A binder to this site on a molybdopterin dinucleotide-binding domain-containing protein, from the TACK group of archaea, faces a mixed chemical problem. Aliphatic, aromatic and methionine side chains lie beside charged residues and exposed loop backbone, so a partner must cover nonpolar surface while replacing the hydrogen bonds that polar groups make with water. The binder here is a nanobody of 124 residues. All structures and statements about binding reflect predictions of the interface and have no experimental support.

Target sequence: MQQKLNLILLTGRTIDQGVGKESGKGTKLYFESTTICYMDEVDMKAIGLRNNDHILVTSPEGSVVLRAVKHPRGAMPGMIYIPYGPWANSICSTDTTSIGMPSFKGTPVEVKPAPNQPILTLQELLRKEFGR

Starting nanobody sequence: QVQLVESGGGLVQAGGSLRLSCAASRYTFSDYVMAWFRRAPGKEREFVAAIIDSGGKTYYADSVKGRFTISRDHAKNTVSLQMNSLRPEDTAVYYCAIFVNEEDGGPYILTGYWGQGTRVTVSA

Predicted complex (target, then binder):
Amino acid sequence: MQQKLNLILLTGRTIDQGVGKESGKGTKLYFESTTICYMDEVDMKAIGLRNNDHILVTSPEGSVVLRAVKHPRGAMPGMIYIPYGPWANSICSTDTTSIGMPSFKGTPVEVKPAPNQPILTLQELLRKEFGR
Amino acid sequence: QVQLVESGGGLVQAGGSLRLSCAASRYTFSDYVMAWFRRAPGKEREFVAAIIDSGGKTYYADSVKGRFTISRDHAKNTVSLQMNSLRPEDTAVYYCAIFVNEEDGGPYILTGYWGQGTRVTVSA
Repeated sequence: MQQKLNLILLTGRTIDQGVGKESGKGTKLYFESTTICYMDEVDMKAIGLRNNDHILVTSPEGSVVLRAVKHPRGAMPGMIYIPYGPWANSICSTDTTSIGMPSFKGTPVEVKPAPNQPILTLQELLRKEFGR
Repeated sequence: QVQLVESGGGLVQAGGSLRLSCAASRYTFSDYVMAWFRRAPGKEREFVAAIIDSGGKTYYADSVKGRFTISRDHAKNTVSLQMNSLRPEDTAVYYCAIFVNEEDGGPYILTGYWGQGTRVTVSA
């Protein structure tokens, strides 16, 4: 069983249009909708993940703990999809626009299981990113 | 609905080259990822290469890096995979896929559309 995977992270402008219509960024719905990492079932099995297990996603920009969820719309082996939001942005390149522009971005990442590691709240994430 | 048609597969000797092509019909997307996958006999489908619409960034599986090149032609709405220095272990059915965000009034869902595949056989 592999200890980690090297995958391509895809991010896009999906969350602000969908989740933003229902709630603000501080709500539980927003938290649960934007801390998901969609993965292919084959990749999840390769590193022993079950649905909703925690994972550590590491890019050159940093790392973040997210919840792994089986991708619902077909196979995508070798890729992960994280909805655009503060958690995805914490590991994306800083040379992208700060506005949720309509474009996909690809980032090479390492993914490994992170059992018993918590997903940071929005406040905790902002404190980590801005250093208070 | 998006229809994807692959072409260019065939039989080639080790060390040879092939160029695969994939045409997306009926739709032009302004923001998408196009990718090639392959499935060798008795194995799961695996990622080969991708090109991301914005900026044209490319990504490759380690097993093909330096040998395969993905490219696209926006005017013809096609993506190609140039496969050089082919090895017997590259033998597989190669699938073209496109991933798009679909909006339906709720959260966006990343949707994958797949071609039927084209067979590549590399003989020793």

Residues are numbered sequentially along each chain, without an antibody numbering scheme. In the starting model, all three of the binder's complementarity-determining regions (CDRs) meet target F104, CDR3 runs along the target loop bearing R73, and framework aromatics rest on target I8, A75, P77 and M79. Each variant is made from, and compared with, the best design so far.

## Variant 1: A35->R and L110->W

The predicted effect of A35->R with L110->W on affinity is strongly detrimental. Binder A35 only grazes target M79, whereas L110, in CDR3, lies against target Y81 and F104 and hydrogen-bonds through its backbone to H71. The variant has no reliable bound model, so its contacts are unknown. Both swaps add bulk, and either could crowd the interface.

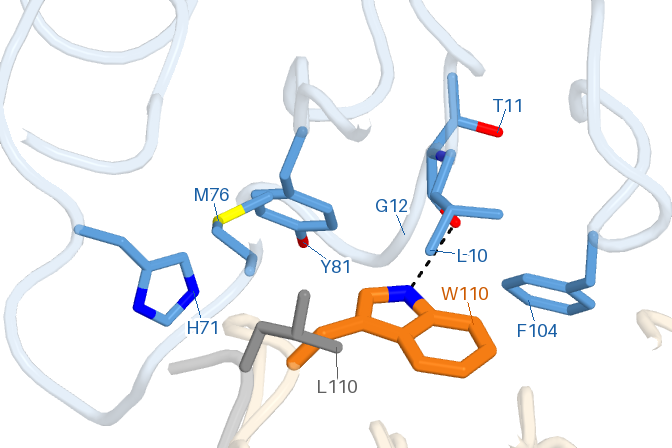
The L110->W swap amid target L10, H71, M76, Y81 and F104, with the old side chain in gray, the new in orange and target residues in blue. The close-ups each come from a single predicted structure, whose polar contacts are dashed; the text counts only contacts that most of the models share.

## Variant 2: G105->Y and I109->D

For G105->Y with I109->D, both in CDR3, the computed verdict is a large loss. Binder G105 has no consistent partner, while I109 packs against target R73. Aspartate could in principle pair with that arginine, but no dependable pose emerges. Lost nonpolar packing or lost glycine flexibility may be responsible.

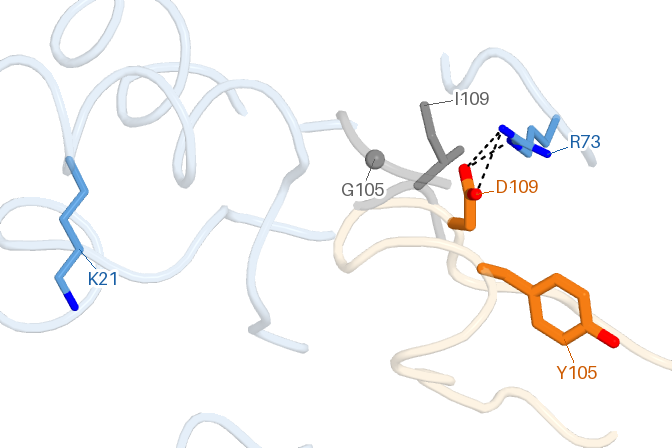
The I109->D and G105->Y swaps with target K21 and R73.

## Variant 3: V33->W and Y108->Q

Think of V33->W with Y108->Q as a major downgrade to predicted binding. V33, in the binder's CDR1, fits against target L10 and F104, and Y108, in CDR3, rests on target T14. The variant cannot be placed with confidence. Tryptophan may be too large for the valine's space, although its effect is not isolated.

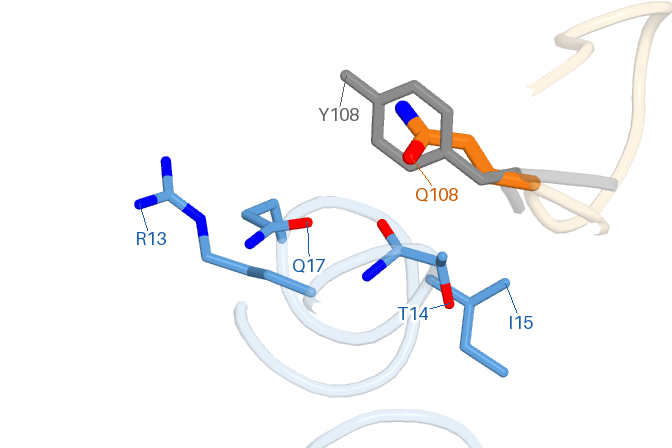
The Y108->Q swap with target R13, T14, I15 and Q17.

## Variant 4: Y32->D

Should the binder carry Y32->D, its affinity is expected to fall. This CDR1 tyrosine only brushes target F104, yet with aspartate the complex becomes uncertain. So marginal a contact does not explain the loss; the ring may instead support the binder's own loop.

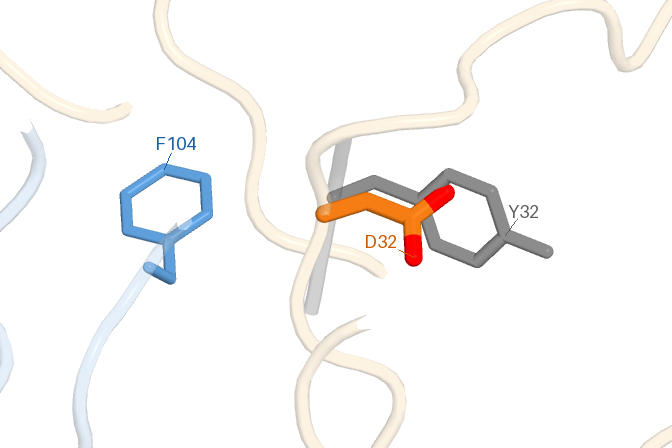
The Y32->D swap with target F104.

## Variant 5: L110->H

Computed affinity following L110->H turns out much lower. The leucine's packing on target Y81 and F104 gives way to an unresolved binding mode, and here one swap alone is responsible. Histidine is flat and polar, and presumably suits this aromatic surface less well than a branched hydrocarbon does.

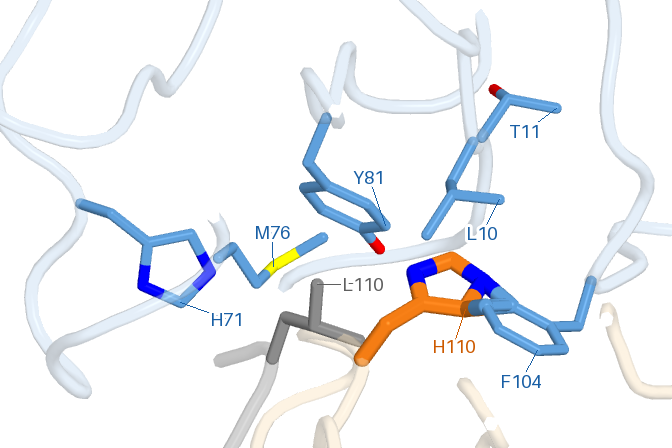
The L110->H swap with target L10, H71, M76, Y81 and F104.

## Variant 6: D31->L and Y108->F

Modeling suggests that, with D31->L and Y108->F, the binder loses much of its affinity. D31, in CDR1, contacts target S103 and F104 and hydrogen-bonds to the F104 backbone, which a leucine side chain cannot do. The second swap removes only a hydroxyl from the ring beside target T14. The first looks more disruptive, but the two are not separated and no trustworthy pose results.

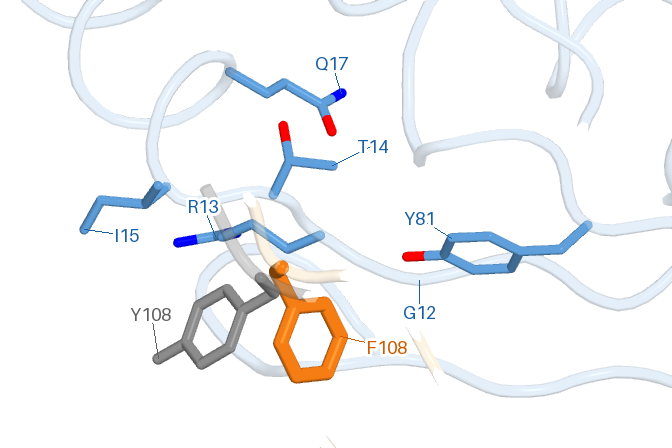
The Y108->F swap with target R13, T14, I15, Q17 and Y81.

## Variant 7: L110->F and G112->E

The expected effect of L110->F with G112->E on affinity is severely harmful. Binder L110 and G112 fasten CDR3 through backbone hydrogen bonds to target H71 and R73, respectively, and no convincing arrangement replaces this one. Phenylalanine may overfill the leucine's space, or a side chain at the glycine position may hinder the close approach of the backbones.

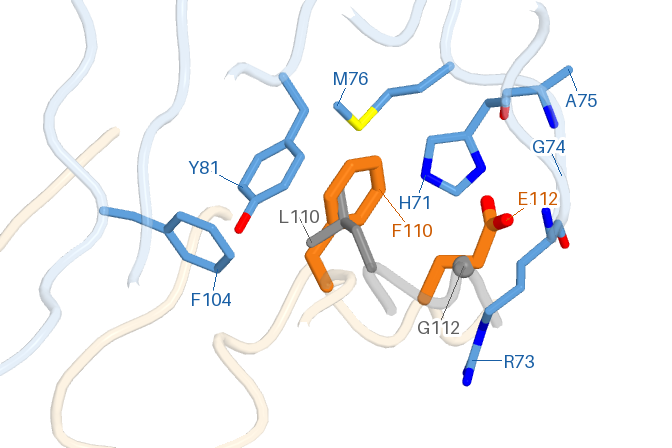
The L110->F and G112->E swaps with target H71, R73, Y81 and F104.

## Variant 8: I109->L and T111->Y

On I109->L with T111->Y, the modeled verdict is a loss. Both original CDR3 residues engage target R73, the isoleucine by packing and the threonine by a hydrogen bond. The new contacts cannot be assigned. Removing two beta-branched residues might loosen the loop, and tyrosine holds its hydroxyl much farther out than threonine does.

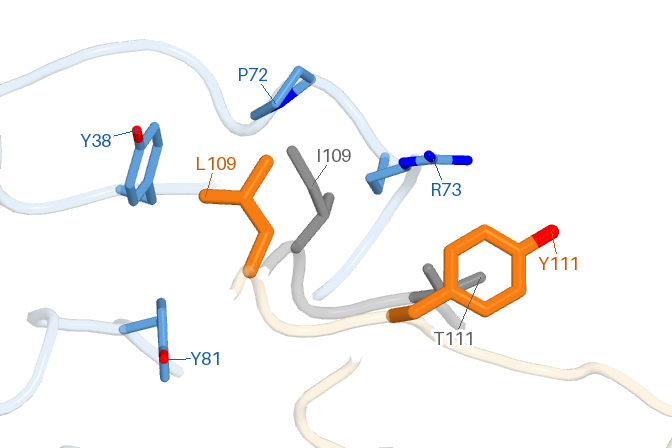
The I109->L and T111->Y swaps with target Y38, P72, R73 and Y81.

## Variant 9: F99->A and G105->D

F99->A with G105->D amounts to a steep downgrade in predicted binding. Binder F99, in CDR3, packs against target M76 and M79, whose flexible, polarizable side chains suit an aromatic ring. The variant's pose is uncertain. Alanine probably leaves the methionines poorly covered, though the swap at binder G105, which has no regular target contact, may also contribute.

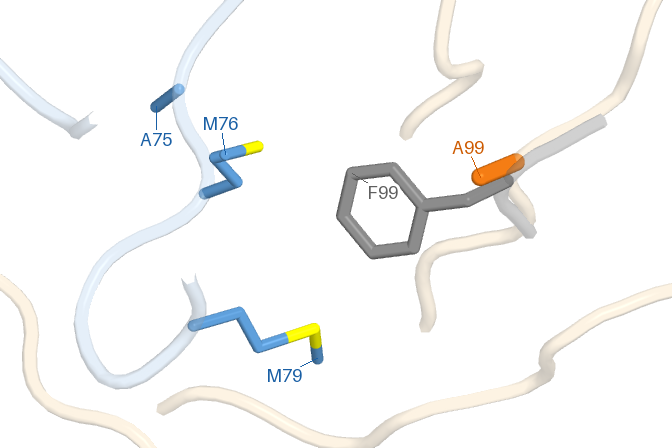
The F99->A swap with target A75, M76 and M79, the variant superimposed on the earlier design's pose.

## Variant 10: S54->R and L110->Q

If the binder carries S54->R and L110->Q, its affinity is predicted to fall sharply. S54, in CDR2, has no stable target contact at this stage, and the variant yields no credible complex. Glutamine would put a polar amide where leucine meets target Y81 and F104, a likely penalty given the histidine result, though the arginine may add to it. The starting sequence remains the best design so far.

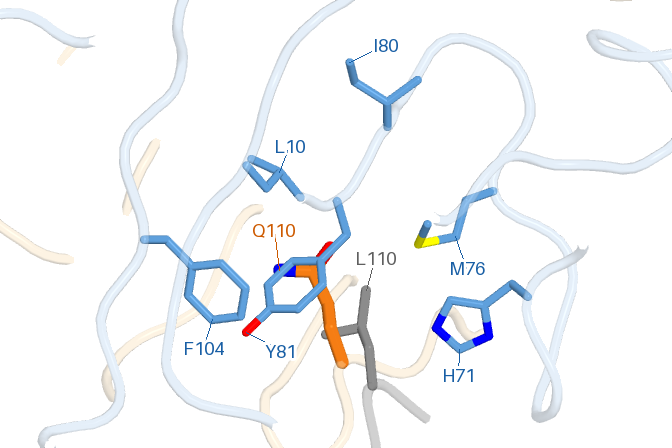
The L110->Q swap with target L10, H71, M76, Y81 and F104.

## Variant 11: S30->D and G55->E

Predicted affinity after S30->D and G55->E comes out higher, and both swaps are carried forward. Binder position 30, in CDR1, has no persistent contact before or after. In CDR2, G55 also lacks a partner, whereas E55 just reaches target F104 and K105. Attraction to that lysine may help, but these light contacts explain little. The gain comes even as binder Y108 loses its packing on target T14.

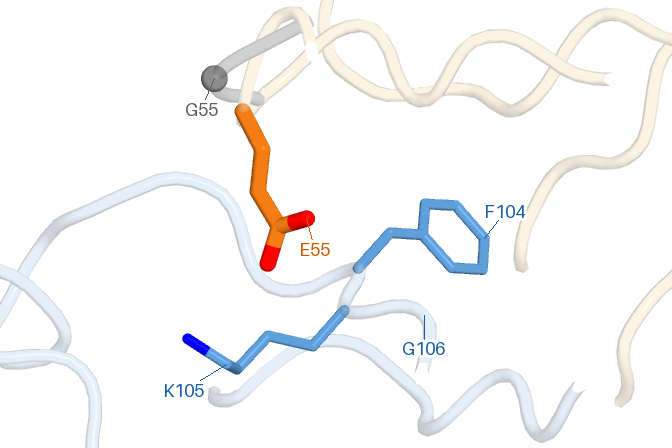
The G55->E swap with target F104, K105 and G106.

## Variant 12: P107->L

Modeling indicates that the binder gains affinity upon P107->L, and the swap is kept. This CDR3 proline lies against target V19, while the leucine lies against target Q17. Replacing proline frees the backbone and lengthens the side chain's reach, either of which may let the loop settle more favorably.

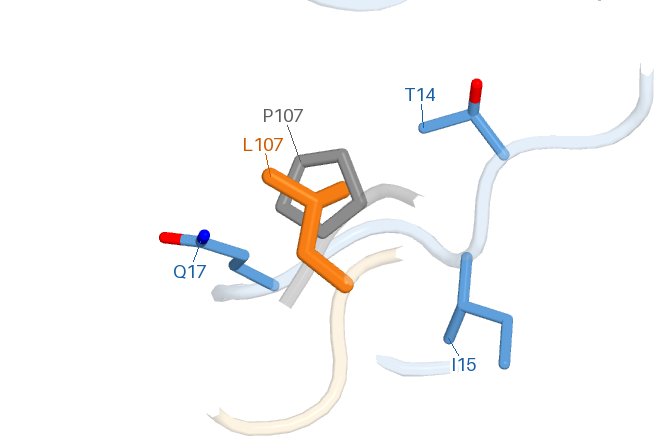
The P107->L swap with target T14, I15 and Q17, the old binder superimposed on the new pose.

## Variant 13: Y59->G

The computed effect of Y59->G on affinity is highly detrimental. In the best design so far, this CDR2 tyrosine covers target I8 and G106 and hydrogen-bonds to the latter's backbone; glycine scarcely reaches I8. Binder I52 shifts from target F104 to I8, and binder D31 loses its packing on target S103 and F104. The tyrosine thus appears to hold neighboring contacts in register as well as making its own.

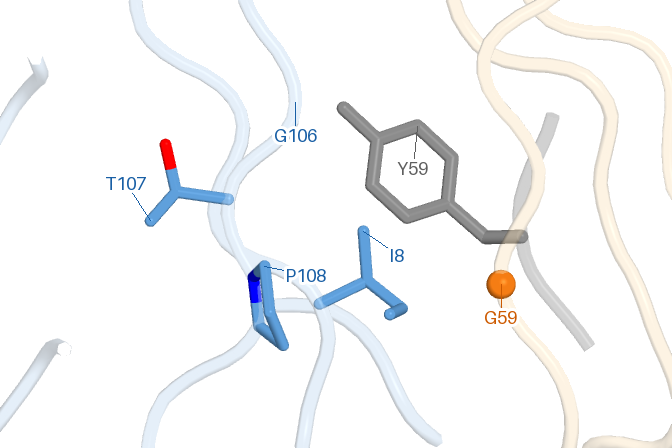
The Y59->G swap with target I8, G106, T107 and P108.

## Variant 14: E55->D and G106->A

For the binder swaps E55->D and G106->A, the predicted verdict is a gain, and both are retained. E55 by now forms a salt bridge with target K105 but also sits near the like charge of target D95; the shorter aspartate engages neither consistently. In CDR3, position 106 trades a faint contact with target I15 for one with V19, and binder I109 gains packing on target Y38. Relief of repulsion or a better-seated loop could account for the result.

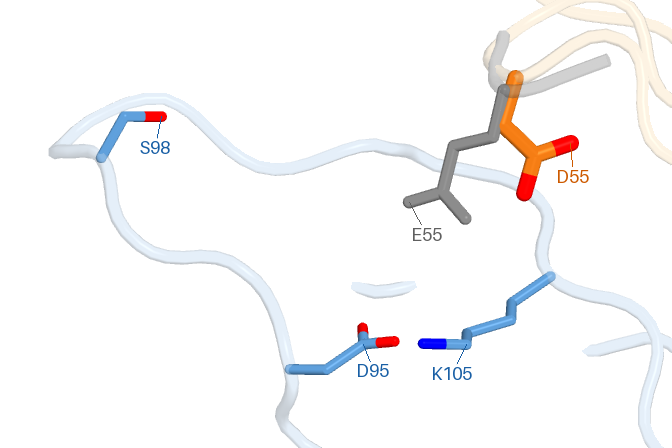
The E55->D swap with target D95, S98 and K105.

## Variant 15: A106->I

Regard A106->I as roughly neutral for predicted binding. Where alanine skims target V19, isoleucine packs against target L29. Binder N101 and L110 gain contacts with target R13 and L10, respectively, but framework W114 loses its hydrogen bond to the backbone of target A75. These changes may offset one another, and alanine stays.

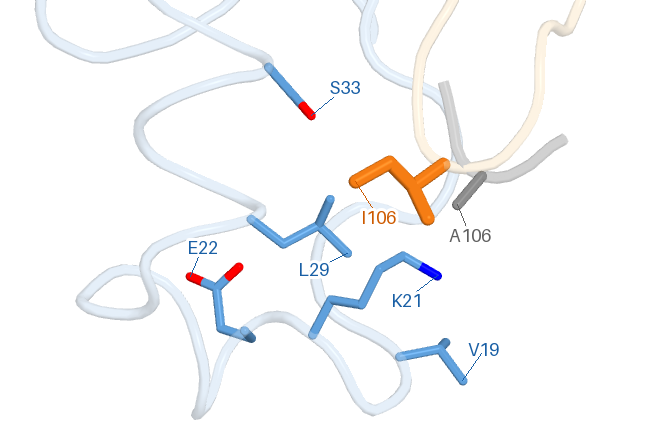
The A106->I swap with target V19, K21, E22, L29 and S33.

## Variant 16: V33->L and A50->W

Should the binder take on V33->L and A50->W, its affinity is expected to drop steeply. Binder V33 sits against target L10 and F104, and A50, in CDR2, lightly contacts target M79. With both enlarged, no reliable pose is found. As with V33->W, crowding is plausible, but neither variant tests position 33 alone.

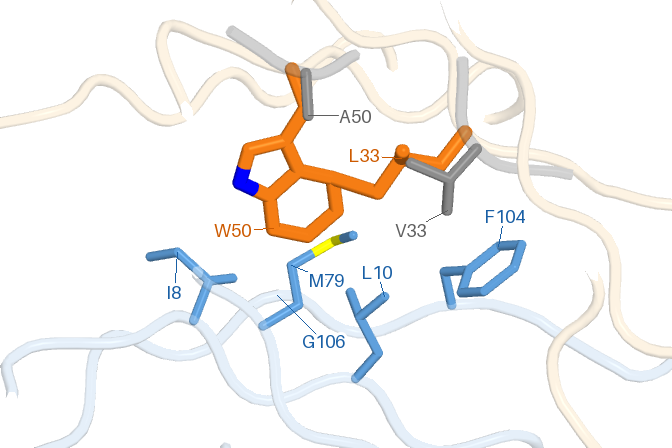
The V33->L and A50->W swaps with target I8, L10, M79, F104 and G106.

## Variant 17: N101->L and Y108->I

Modeled affinity following N101->L and Y108->I is about unchanged. In CDR3, N101 hydrogen-bonds to target Y81 and contacts F104; leucine gives up that bond but packs on target G12, Y81 and F104. Binder I108 replaces the tyrosine's glancing contact with target Y81 by a backbone hydrogen bond, and also meets target T14. Elsewhere, binder D104 gains packing on target R73, while binder W114 loses its bond to target A75. The exchanges seem to balance, and neither swap is kept.

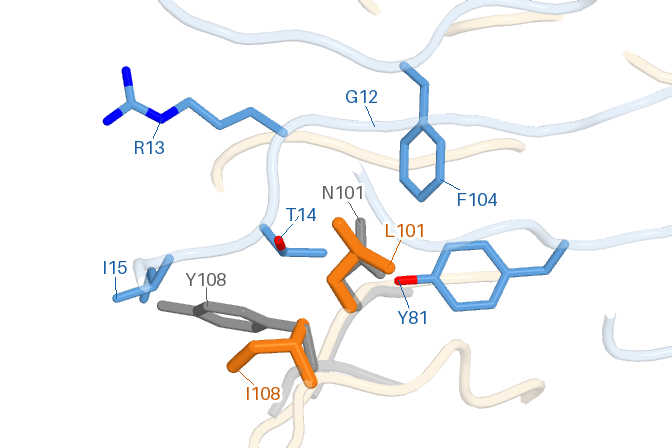
The N101->L and Y108->I swaps with target G12, T14, Y81 and F104.

## The resulting design and its interface

The best design overall is variant 14, which differs from the start by S30->D, G55->D, G106->A and P107->L. It is predicted to bind far better than the starting nanobody, although confidence in its interface is only moderate.

Final nanobody sequence: QVQLVESGGGLVQAGGSLRLSCAASRYTFDDYVMAWFRRAPGKEREFVAAIIDSDGKTYYADSVKGRFTISRDHAKNTVSLQMNSLRPEDTAVYYCAIFVNEEDGALYILTGYWGQGTRVTVSA

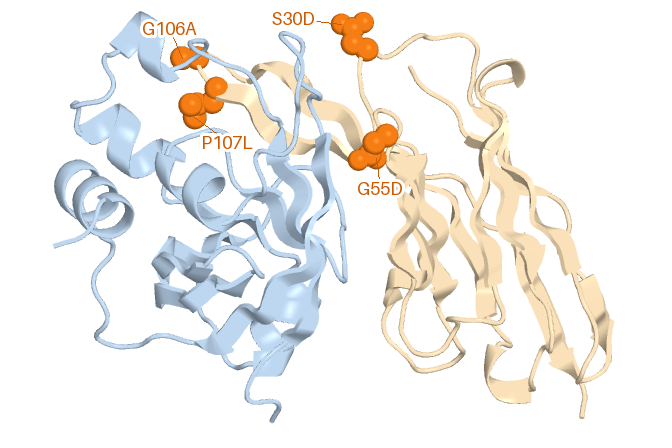
The whole final complex, with the target in pale blue, the binder in pale orange and the side chains that differ from the start as orange spheres.

The predictions favor a binder with a closely fitted nonpolar center. Its aliphatic V33, I52 and L110 gather around target F104, its aromatic F37, F47 and F99 cover the patch around target M79, and its Y59 supplies both a ring for target I8 and a hydrogen bond to the backbone of target G106. Single swaps support leucine at 110 and tyrosine at 59 most directly, and also favor tyrosine over aspartate at 32.

Around that center, the models favor polar partners for the target's backbone and for its R73. Binder D31 and S54 bond to the backbone of target F104, and binder W114 to that of target A75. The arginine receives salt bridges from binder E102 and D104, packing from I109, and hydrogen bonds from T111 and the G112 backbone.

The changes to avoid are histidine at binder position 110 and glycine at 59 and, on the weaker evidence of paired swaps, added bulk at 33, 35, 50, 110 or 112 and replacement of D31, F99, I109 or T111. The predicted gains come from variants that leave the center intact and adjust its margins, with acidic residues at binder positions 30 and 55 and alanine and leucine at 106 and 107.